User: The target is a RimJ/RimL family protein N-acetyltransferase from Bacteroidota.

Target sequence: MRAYLLKTERLGLRNWLPSDELPFIEMCQDEAVMEHFPKTLSAEETIDLIHRLKTHFDTFGYTYFAVDVLESSEFIGFAGLKNQDWESDFTPCVDIGWRLKRAAWGKGYATEAAKACMKAAFSMFNLKEVLSFTTDTNIPSEHVMKKIGMKLIGTVQHPFILNDPRFKHCVVYKLENGN

Starting binder: SEELFEEQLEELEEMLPGNDELFKIGKEILEEFLEENDVSDEELEEFFKQVLRMAQNAYAQSQAQKQ

Backbone model:
């Protein structure tokens, strides 16, 4: 069943389904996908993340959506918008984020999905600005942030990663609604 | 069913007073869903709840910005 809330040329973005559990668990156990995070996720941690993202949609009307390739209906990861309320100079805010499985890399999918999410943030959800955070080791994600028009505005030590010197330093990007 | 869909469009419009753009976006999403799928009324109702939730939150945010 094709139940997409946002669509691009090649991708459909939708709320999470029970059938996403296994492929998302496999993705979050892939060391290459999780390279810039302190550890991979267990199956339980991954299912909990899905539940939290679904709850976020129920609360705000957006979330990190599940992403399919339209042609094949294949789940390839997530992209979307999420409220962040942890303690920092940059939060509370709405951020934009994405994570795709390894087989989906190198096709421009992250940029394509992120552009659609940013357009929706301003045109549909009437957000004033959108931020994005990534560890300073994650050059590919930073590249996507630049491609979608975001500007570097600072750095932060992420409270959920403080005990990992590899990844605690995050760059912060922002794009403001041009209206 | 056609009757349920018409009721859903009326509800969507009522929940988005004065925002023709959001109404049109929600309607197009629902129309495309019905066009691409052969769905029961239960499946349509479940998807409508998602569209309504998305649209109502977007509407509420637009109203907060005006105040």
């Amino acid at each position: 069943m094709r139940a997409y809330l946002l669509k691009t040329e090649r991708l459909g973005l939708r709320n999470w389904l029970p059938s996403d559990e296994l492929p998302f668990i496999e993705m979050c156990q892939d060391e290459a996908v999780m390279e810039h995070f302190p550890k991979t996720l267990s199956a339980e941690e991954t299912i909990d993340l899905i539940h939290r993202l679904k709850t976020h949609f129920d609360t705000f009307g957006y979330t990190y959506f599940a992403v399919d390739v339209l042609e094949s209906s294949e789940f390839i990861g997530f992209a979307g918008l999420k409220n962040q309320d942890w303690e920092s100079d940059f939060t509370p805010c709405v951020d934009i984020g994405w994570r795709l499985k390894r087989a989906a890399w190198g096709k421009g999918y992250a940029t394509e999905a992120a552009k659609a999410c940013m357009k929706a943030a301003f045109s549909m959800f009437n957000l004033k600005e959108v931020l994005s955070f990534t560890t300073d080791t994650n050059i590919p994600s930073e590249h996507v942030m630049k491609k979608i028009g975001m500007k570097l505005i600072g750095t932060v030590q992420h409270p959920f990663i403080l005990n990992d010197p590899r990844f605690k330093h995050c760059v912060v990007y922002k794009l403001e609604n041009g209206n | 069913s056609e009757e349920l869909f018409e009721e859903q469009l009326e509800e969507l419009e009522e929940m988005l007073p004065g925002n023709d753009e959001l109404f049109k976006i929600g309607k197009e999403i629902l129309e495309e869903f019905l066009e691409e799928n052969d769905v029961s009324d239960e499946e349509l109702e479940e998807f409508f709840k998602q569209v309504l939730r998305m649209a109502q939150n977007a509407y509420a945010q637009s109203q907060a910005q005006k105040q």

Reply: Every structure and binding effect discussed here is a computed prediction, not a measurement.

User: The binder's E32 forms a salt bridge with target K7, its E43 rests on target M1 and its A58 on target M124 and F125, while its E21 has no steady partner. How would you describe the impact of E21Q+E32I+E43R+A58V on binding?

Reply: Strongly negative, most likely. No reliable binding mode emerges. Losing the salt bridge or crowding position 58 could be responsible, but the edits cannot be separated. The starting binder remains the template, the design we build on.

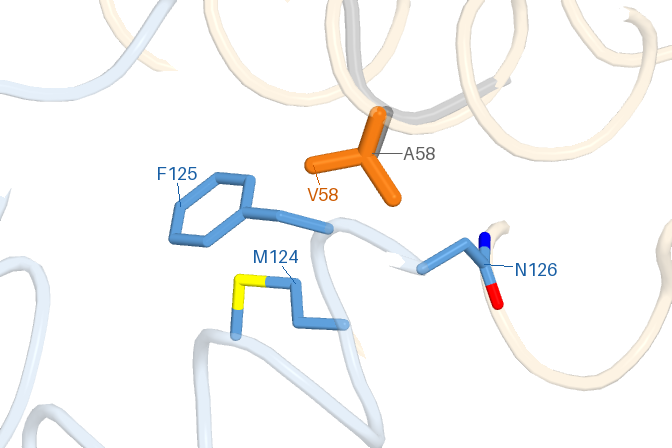
A58V near target M124 and F125, overlaid on the earlier pose, with the old side chain gray, the new one orange and target residues blue. Each close-up shows one of several predicted models, with close polar atoms joined by dashes; the description keeps to bonds found in a majority of the models.

User: E36 pairs with target R2 and K7, F47 lies on target A3 and L5, R53 meets target F57 and D58, and L22 grazes target M124. If we make L22V+E36Y+F47V+R53L, do we lose affinity?

Reply: Yes, predicted affinity falls sharply, and the candidate has no dependable pose. Valine may be too small to cover the hydrophobic patch beneath F47.

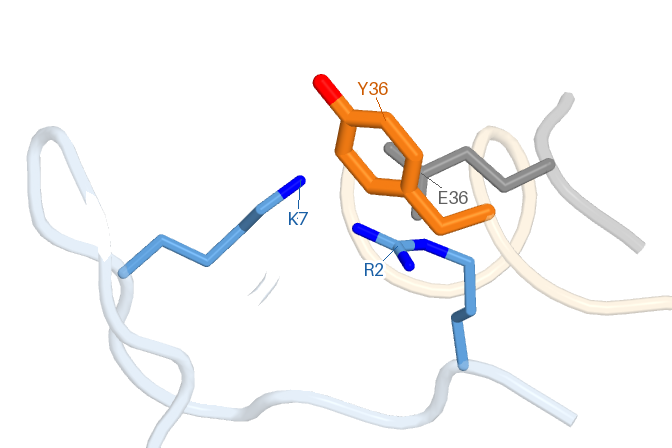
E36Y beside target R2 and K7, overlaid on the earlier pose.

User: N57 sits against target F60 and G61. Is N57L tolerated without loss of affinity when combined with L22A+E36Q+F47Y?

Reply: No, the predicted loss is large, and the binder's placement is uncertain. Tyrosine may put a hydroxyl on a nonpolar patch, while leucine at 57 cannot hydrogen-bond through its side chain.

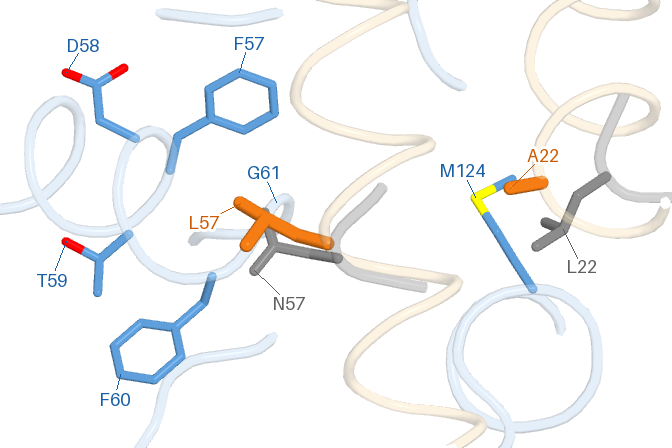
N57L and L22A with target F57 through G61 and M124.

User: N37 touches target M1 and hydrogen-bonds to the target's R2 backbone, and Q61 brushes target Y62 and F125 through L127. Could N37Q+A58M+Q61L cost the binder some of its grip?

Reply: Yes, the modelled grip loosens greatly, with no trustworthy pose. This candidate also enlarges A58, hinting that space there is tight.

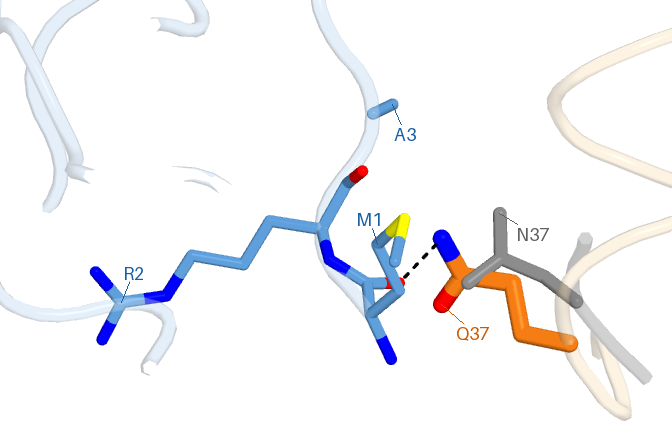
N37Q with target M1, R2 and A3.

User: F33 lies on target M1 and A3, R53 on target F57 and D58, and A55 has no lasting contact. Judge F33Y+R53N+A55M: does binding drop?

Reply: No, predicted binding climbs, and this becomes the template. Y33 keeps target A3, N53 hydrogen-bonds to the target's F57 backbone, and M55 reaches target M124, as L22 now does. Better burial of that methionine plausibly helps offset E36's lost salt bridge to target R2, though no edit is isolated.

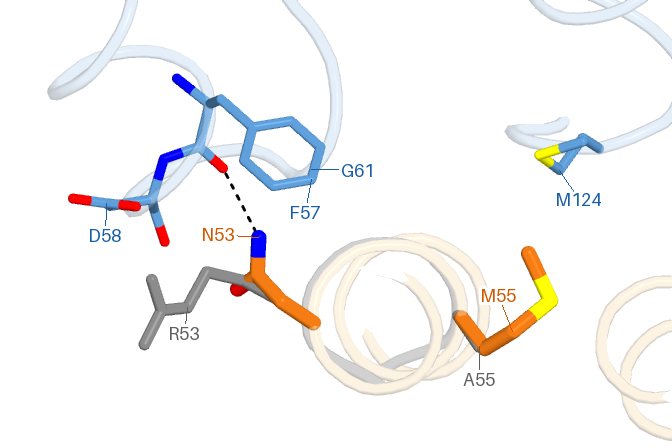
R53N and A55M with target F57, D58 and M124.

User: N37 now hydrogen-bonds to the target's M1 backbone, E32 only skims target K7, and N19 has no steady partner. Were the binder to carry N19Y+E32D+N37G, how would it fare?

Reply: Likely much worse than the template, with no well-defined complex. These modest contacts do not readily explain so large a loss.

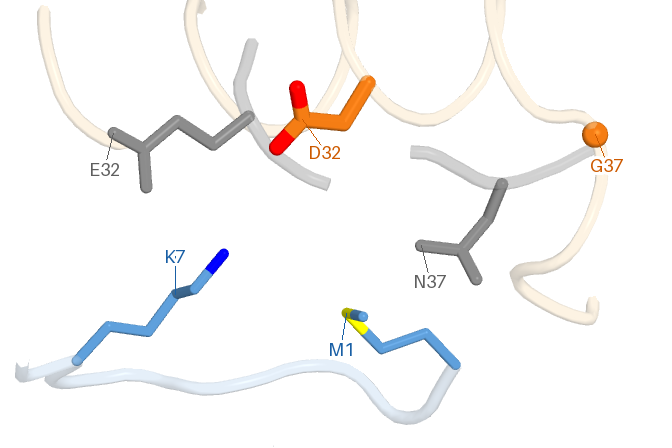
E32D and N37G near target M1 and K7, overlaid on the earlier pose.

User: M54 nestles among target L5, F57, M124 and F125, F47 covers target A3 through L5, and Q65 hydrogen-bonds to the target's N126 backbone. How would you describe the impact of F47T+M54A+Q65H?

Reply: Very negative, most likely, and no convincing pose remains. Shrinking both F47 and M54 probably hollows out the hydrophobic center of the interface.

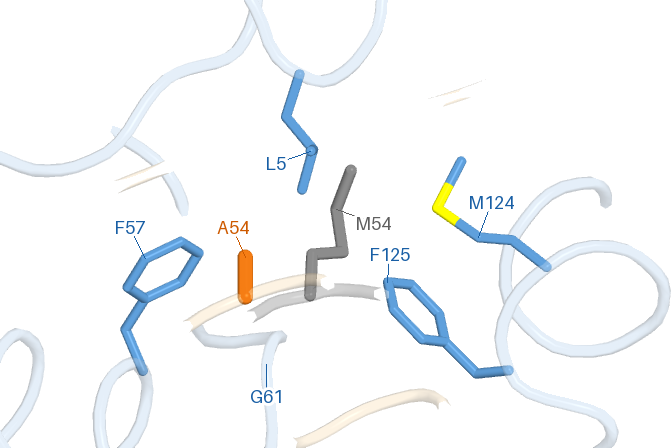
M54A with target L5, F57, M124 and F125.

User: M55 and A58 both touch target M124, and N37 holds target M1. If we make N37L+M55W+A58V, do we lose affinity?

Reply: Yes, expected affinity falls steeply, and the binder finds no reliable position. A rigid indole and a branched valine may overcrowd the surface around target M124.

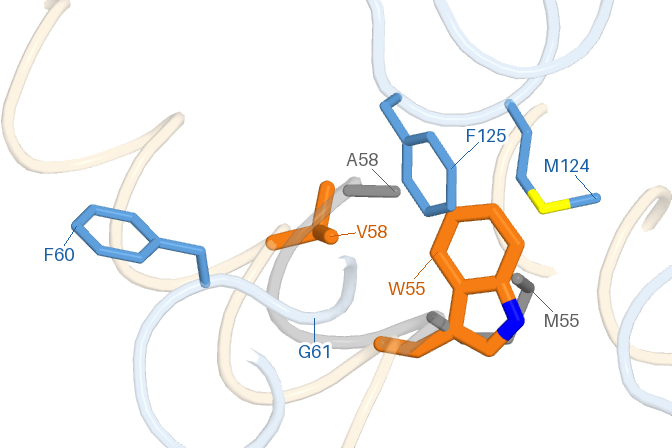
A58V and M55W with target F60, M124 and F125.

User: Y33 rests on target A3, Q50 on target F57, and E32 hardly reaches target K7. Is E32S+Y33F+Q50V tolerated without loss of affinity?

Reply: No, much of the predicted affinity is lost. Yet S32 hydrogen-bonds to target K7, F33 adds target M1 and V50 adds target L5. N37 loses its hydrogen bond and F47 leaves target Y4, but the contacts do not clearly account for the drop.

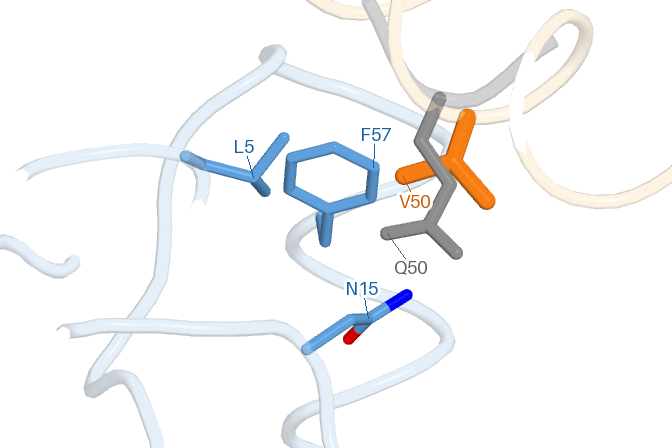
Q50V with target L5, N15 and F57.

User: N53 and Q65 hydrogen-bond to the target backbone at F57 and N126, respectively. Could Y33F+N53W+Q65N cost some grip?

Reply: Yes, the predicted grip loosens. F33 spreads over target M1 through A3, W53 contacts target F57 and D58, and N65 keeps its backbone bond, so the contacts offer no obvious cause. Y33F is shared with the previous candidate, which may point to a preference for tyrosine.

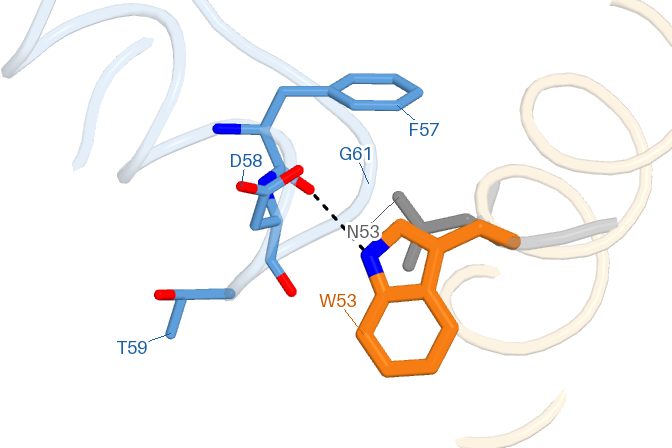
N53W with target F57, D58 and G61.

User: E36 touches target M1 and pairs with target K7, N53 holds target F57, and S62 and Q63 lack steady partners. Judge E36Q+N53K+S62N+Q63E: does binding drop?

Reply: No, it is predicted to climb, giving a new template. Q36 keeps target M1 without the salt bridge, K53 lies along target F57 and D58, N62 hydrogen-bonds to the target's M124 backbone, and E63 stays unengaged. That new bond and a positive charge near the aspartate are plausible contributors. E36Q also appeared in a poor candidate, so a group's result need not describe each member.

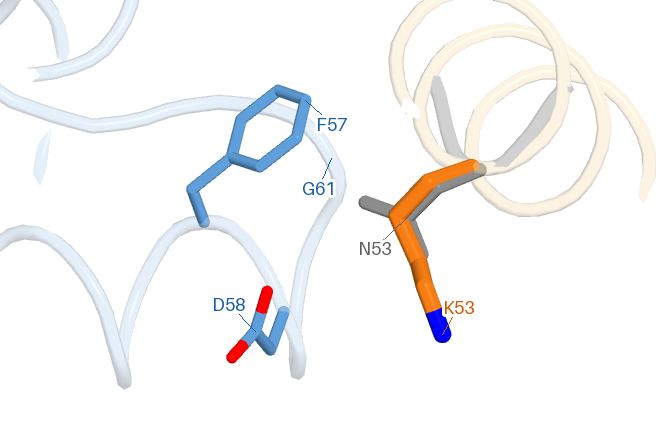
N53K with target F57, D58 and G61.

User: With K53 and N62 placed that way and M54 in the target's hydrophobic cluster, how would K53V+M54I+N62F fare?

Reply: Likely far worse than the template, with no credible pose. Branched isoleucine may not fit where flexible methionine does, and phenylalanine cannot replace the amide's hydrogen bond.

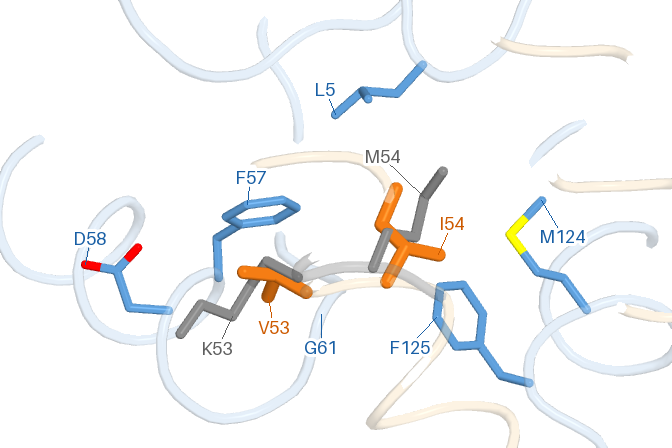
M54I and K53V with target L5, F57, D58, M124 and F125.

User: A58 faces target M124 and F125, Q61 touches target L127, and Q65 hydrogen-bonds to target N126. How would you describe the impact of A58F+Q61Y+Q65Y?

Reply: Heavily negative, most likely, and the complex is poorly defined. Aromatic rings on successive turns probably hold the helix away from the target.

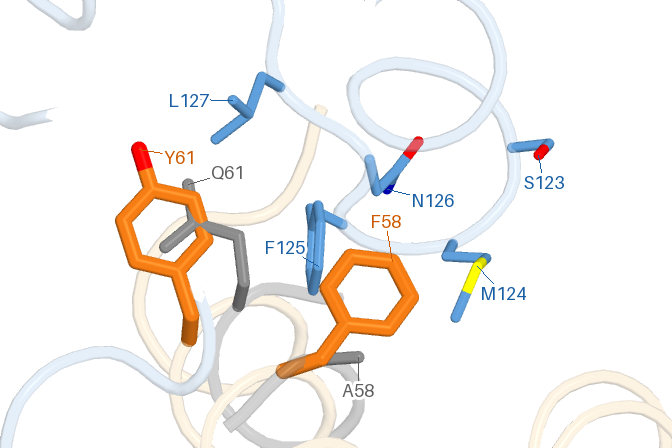
A58F and Q61Y with target S123 through L127.

User: I29 grazes target Y4 and L5, N37 holds target M1, and M54 and A58 share target M124 and F125. If we make I29V+N37Y+M54R+A58K, do we lose affinity?

Reply: Yes, computed affinity plunges, and no pose is dependable. Burying long, charged side chains against a hydrophobic surface is probably costly.

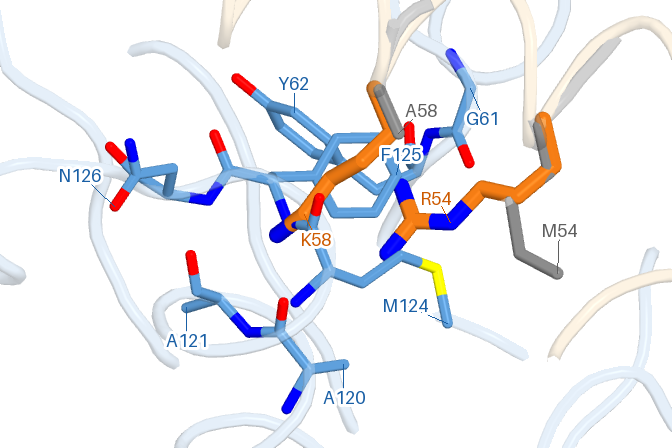
M54R and A58K near target Y62, M124 and F125, overlaid on the earlier pose.

User: N37 bonds to the target's M1 backbone, N57 touches target F60 and G61, and Q61 meets target L127. Is N37G+N57H+Q61N tolerated without loss of affinity?

Reply: Yes, and predicted affinity even improves, so this is now the template. G37 gives up its contacts, but H57 lies against target T59 through G61 and hydrogen-bonds to the target backbone at D58 and T59. N61 shifts to target F125, and K53 gains a salt bridge with target D58. Firmer anchoring around that aspartate probably outweighs the loss at 37.

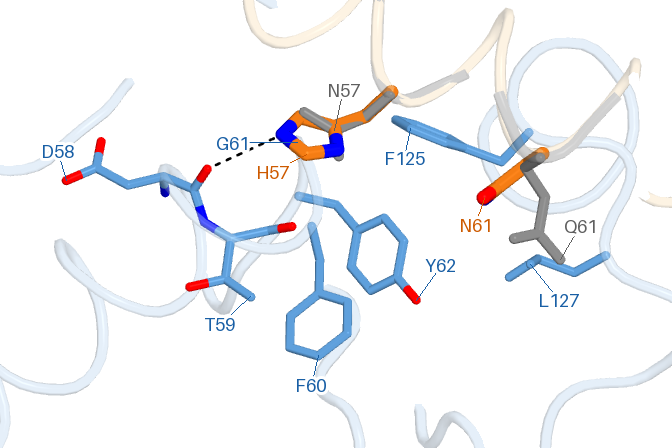
N57H and Q61N with target D58 through Y62, F125 and L127.

User: Q65 now rests on target N126 and K128, while the binder's F5 and F23 have no steady target contact. Could F5L+F23Y+Q65R cost some grip?

Reply: No, the modelled grip stays about as before, and the template is unchanged. L5 and Y23 of the binder remain unengaged. R65 adds hydrogen bonds to target N126 and N179, while N61 leaves target F125. Bonds at this edge may gain little because water competes for them.

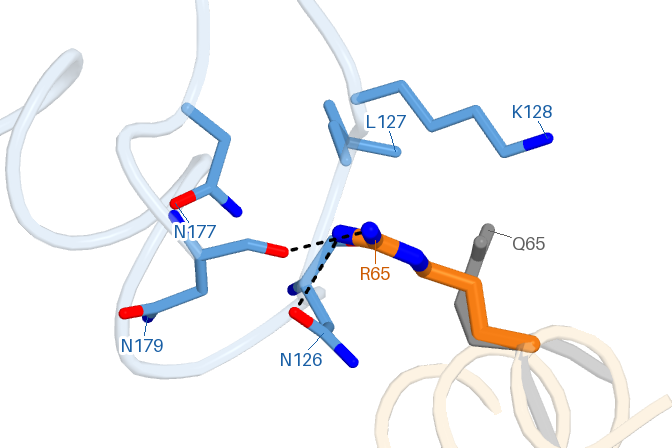
Q65R with target N126, K128 and N179.

User: L22 touches target M124, K53 pairs with target D58, and N62 bonds to the target's M124 backbone. Judge L22Y+K53Y+N62A: does binding drop?

Reply: Yes, it drops a long way in the prediction. Y22 only skims target M124, Y53 keeps target F57 without the salt bridge, and A62 loses the hydrogen bond. H57's bond to target D58 and A58's contact with target M124 also go, suggesting that both anchoring regions weaken.

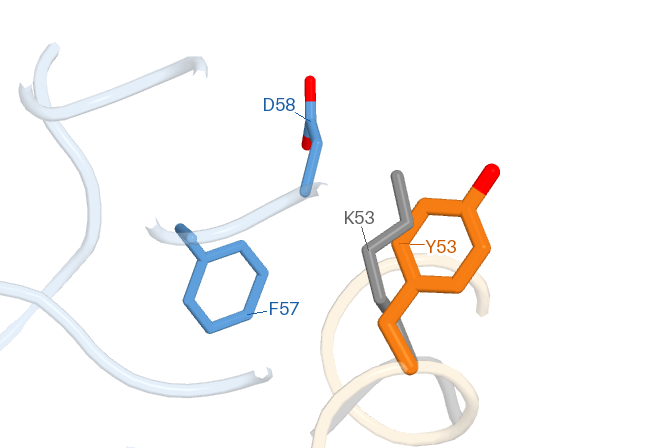
K53Y with target F57 and D58.

User: H57 and N62 both bond to the target backbone, and A58 sits on target M124 and F125. Were the binder to carry H57R+A58I+N62D, how would it fare?

Reply: Likely much worse than the template, with no reliable pose. Isoleucine may crowd position 58, and aspartate lacks asparagine's ability to donate a hydrogen bond to a backbone carbonyl.

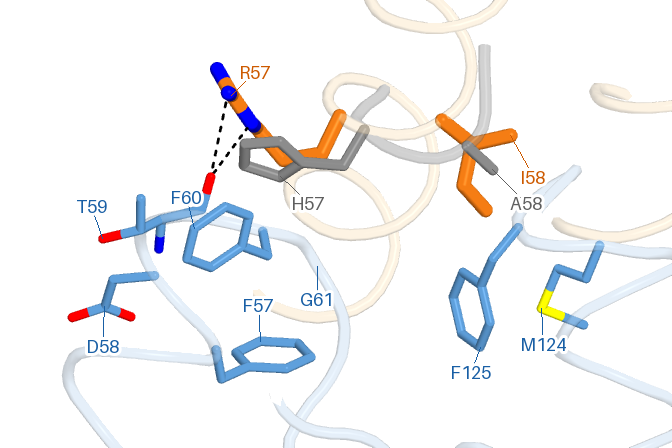
H57R and A58I with target F57 through G61, M124 and F125.

User: Which design comes out best, and what does this target want?

Reply: The best carries F33Y+E36Q+N37G+R53K+A55M+N57H+Q61N+S62N+Q63E. It is predicted to bind far better than the starting binder, with a confidently modelled interface.

Final binder: SEELFEEQLEELEEMLPGNDELFKIGKEILEEYLEQGDVSDEELEEFFKQVLKMMQHAYANNEAQKQ

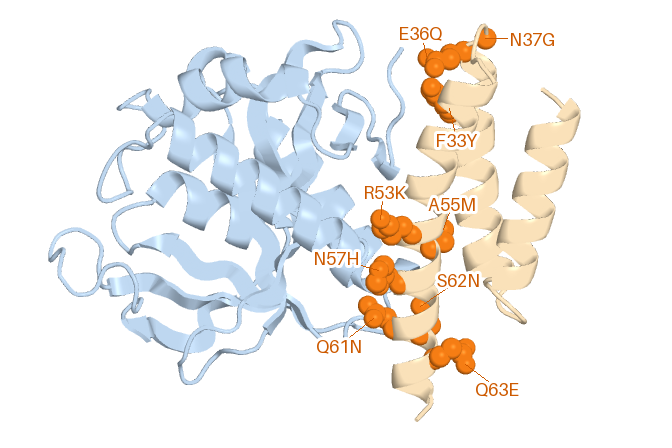
The whole final complex, with the target pale blue, the binder pale orange and side chains that differ from the start as orange spheres.

The predictions favor a closely fitted hydrophobic center, supplied mainly by the binder's third helix. F47 covers target A3 through L5, flexible M54 fits among target L5, F57, M124 and F125, and M55 and L22 flank target M124. Position 58 appears to need a small residue: every candidate that enlarges its alanine fares far worse, though always with other edits.

Around that center, they favor polar side chains with matching partners: a positive K53 by target D58, H57 and N62 bonding to the target backbone, and N61 against target F125. Y33 on target A3 is also worth keeping, while positions 37 and 65 look more permissive.

They disfavor replacing F47 or M54, burying charge at 54 or 58, and adding bulky rings around target M124 and F125. Because the edits come in groups, these preferences are inferences, and extra contacts alone do not ensure better predicted binding.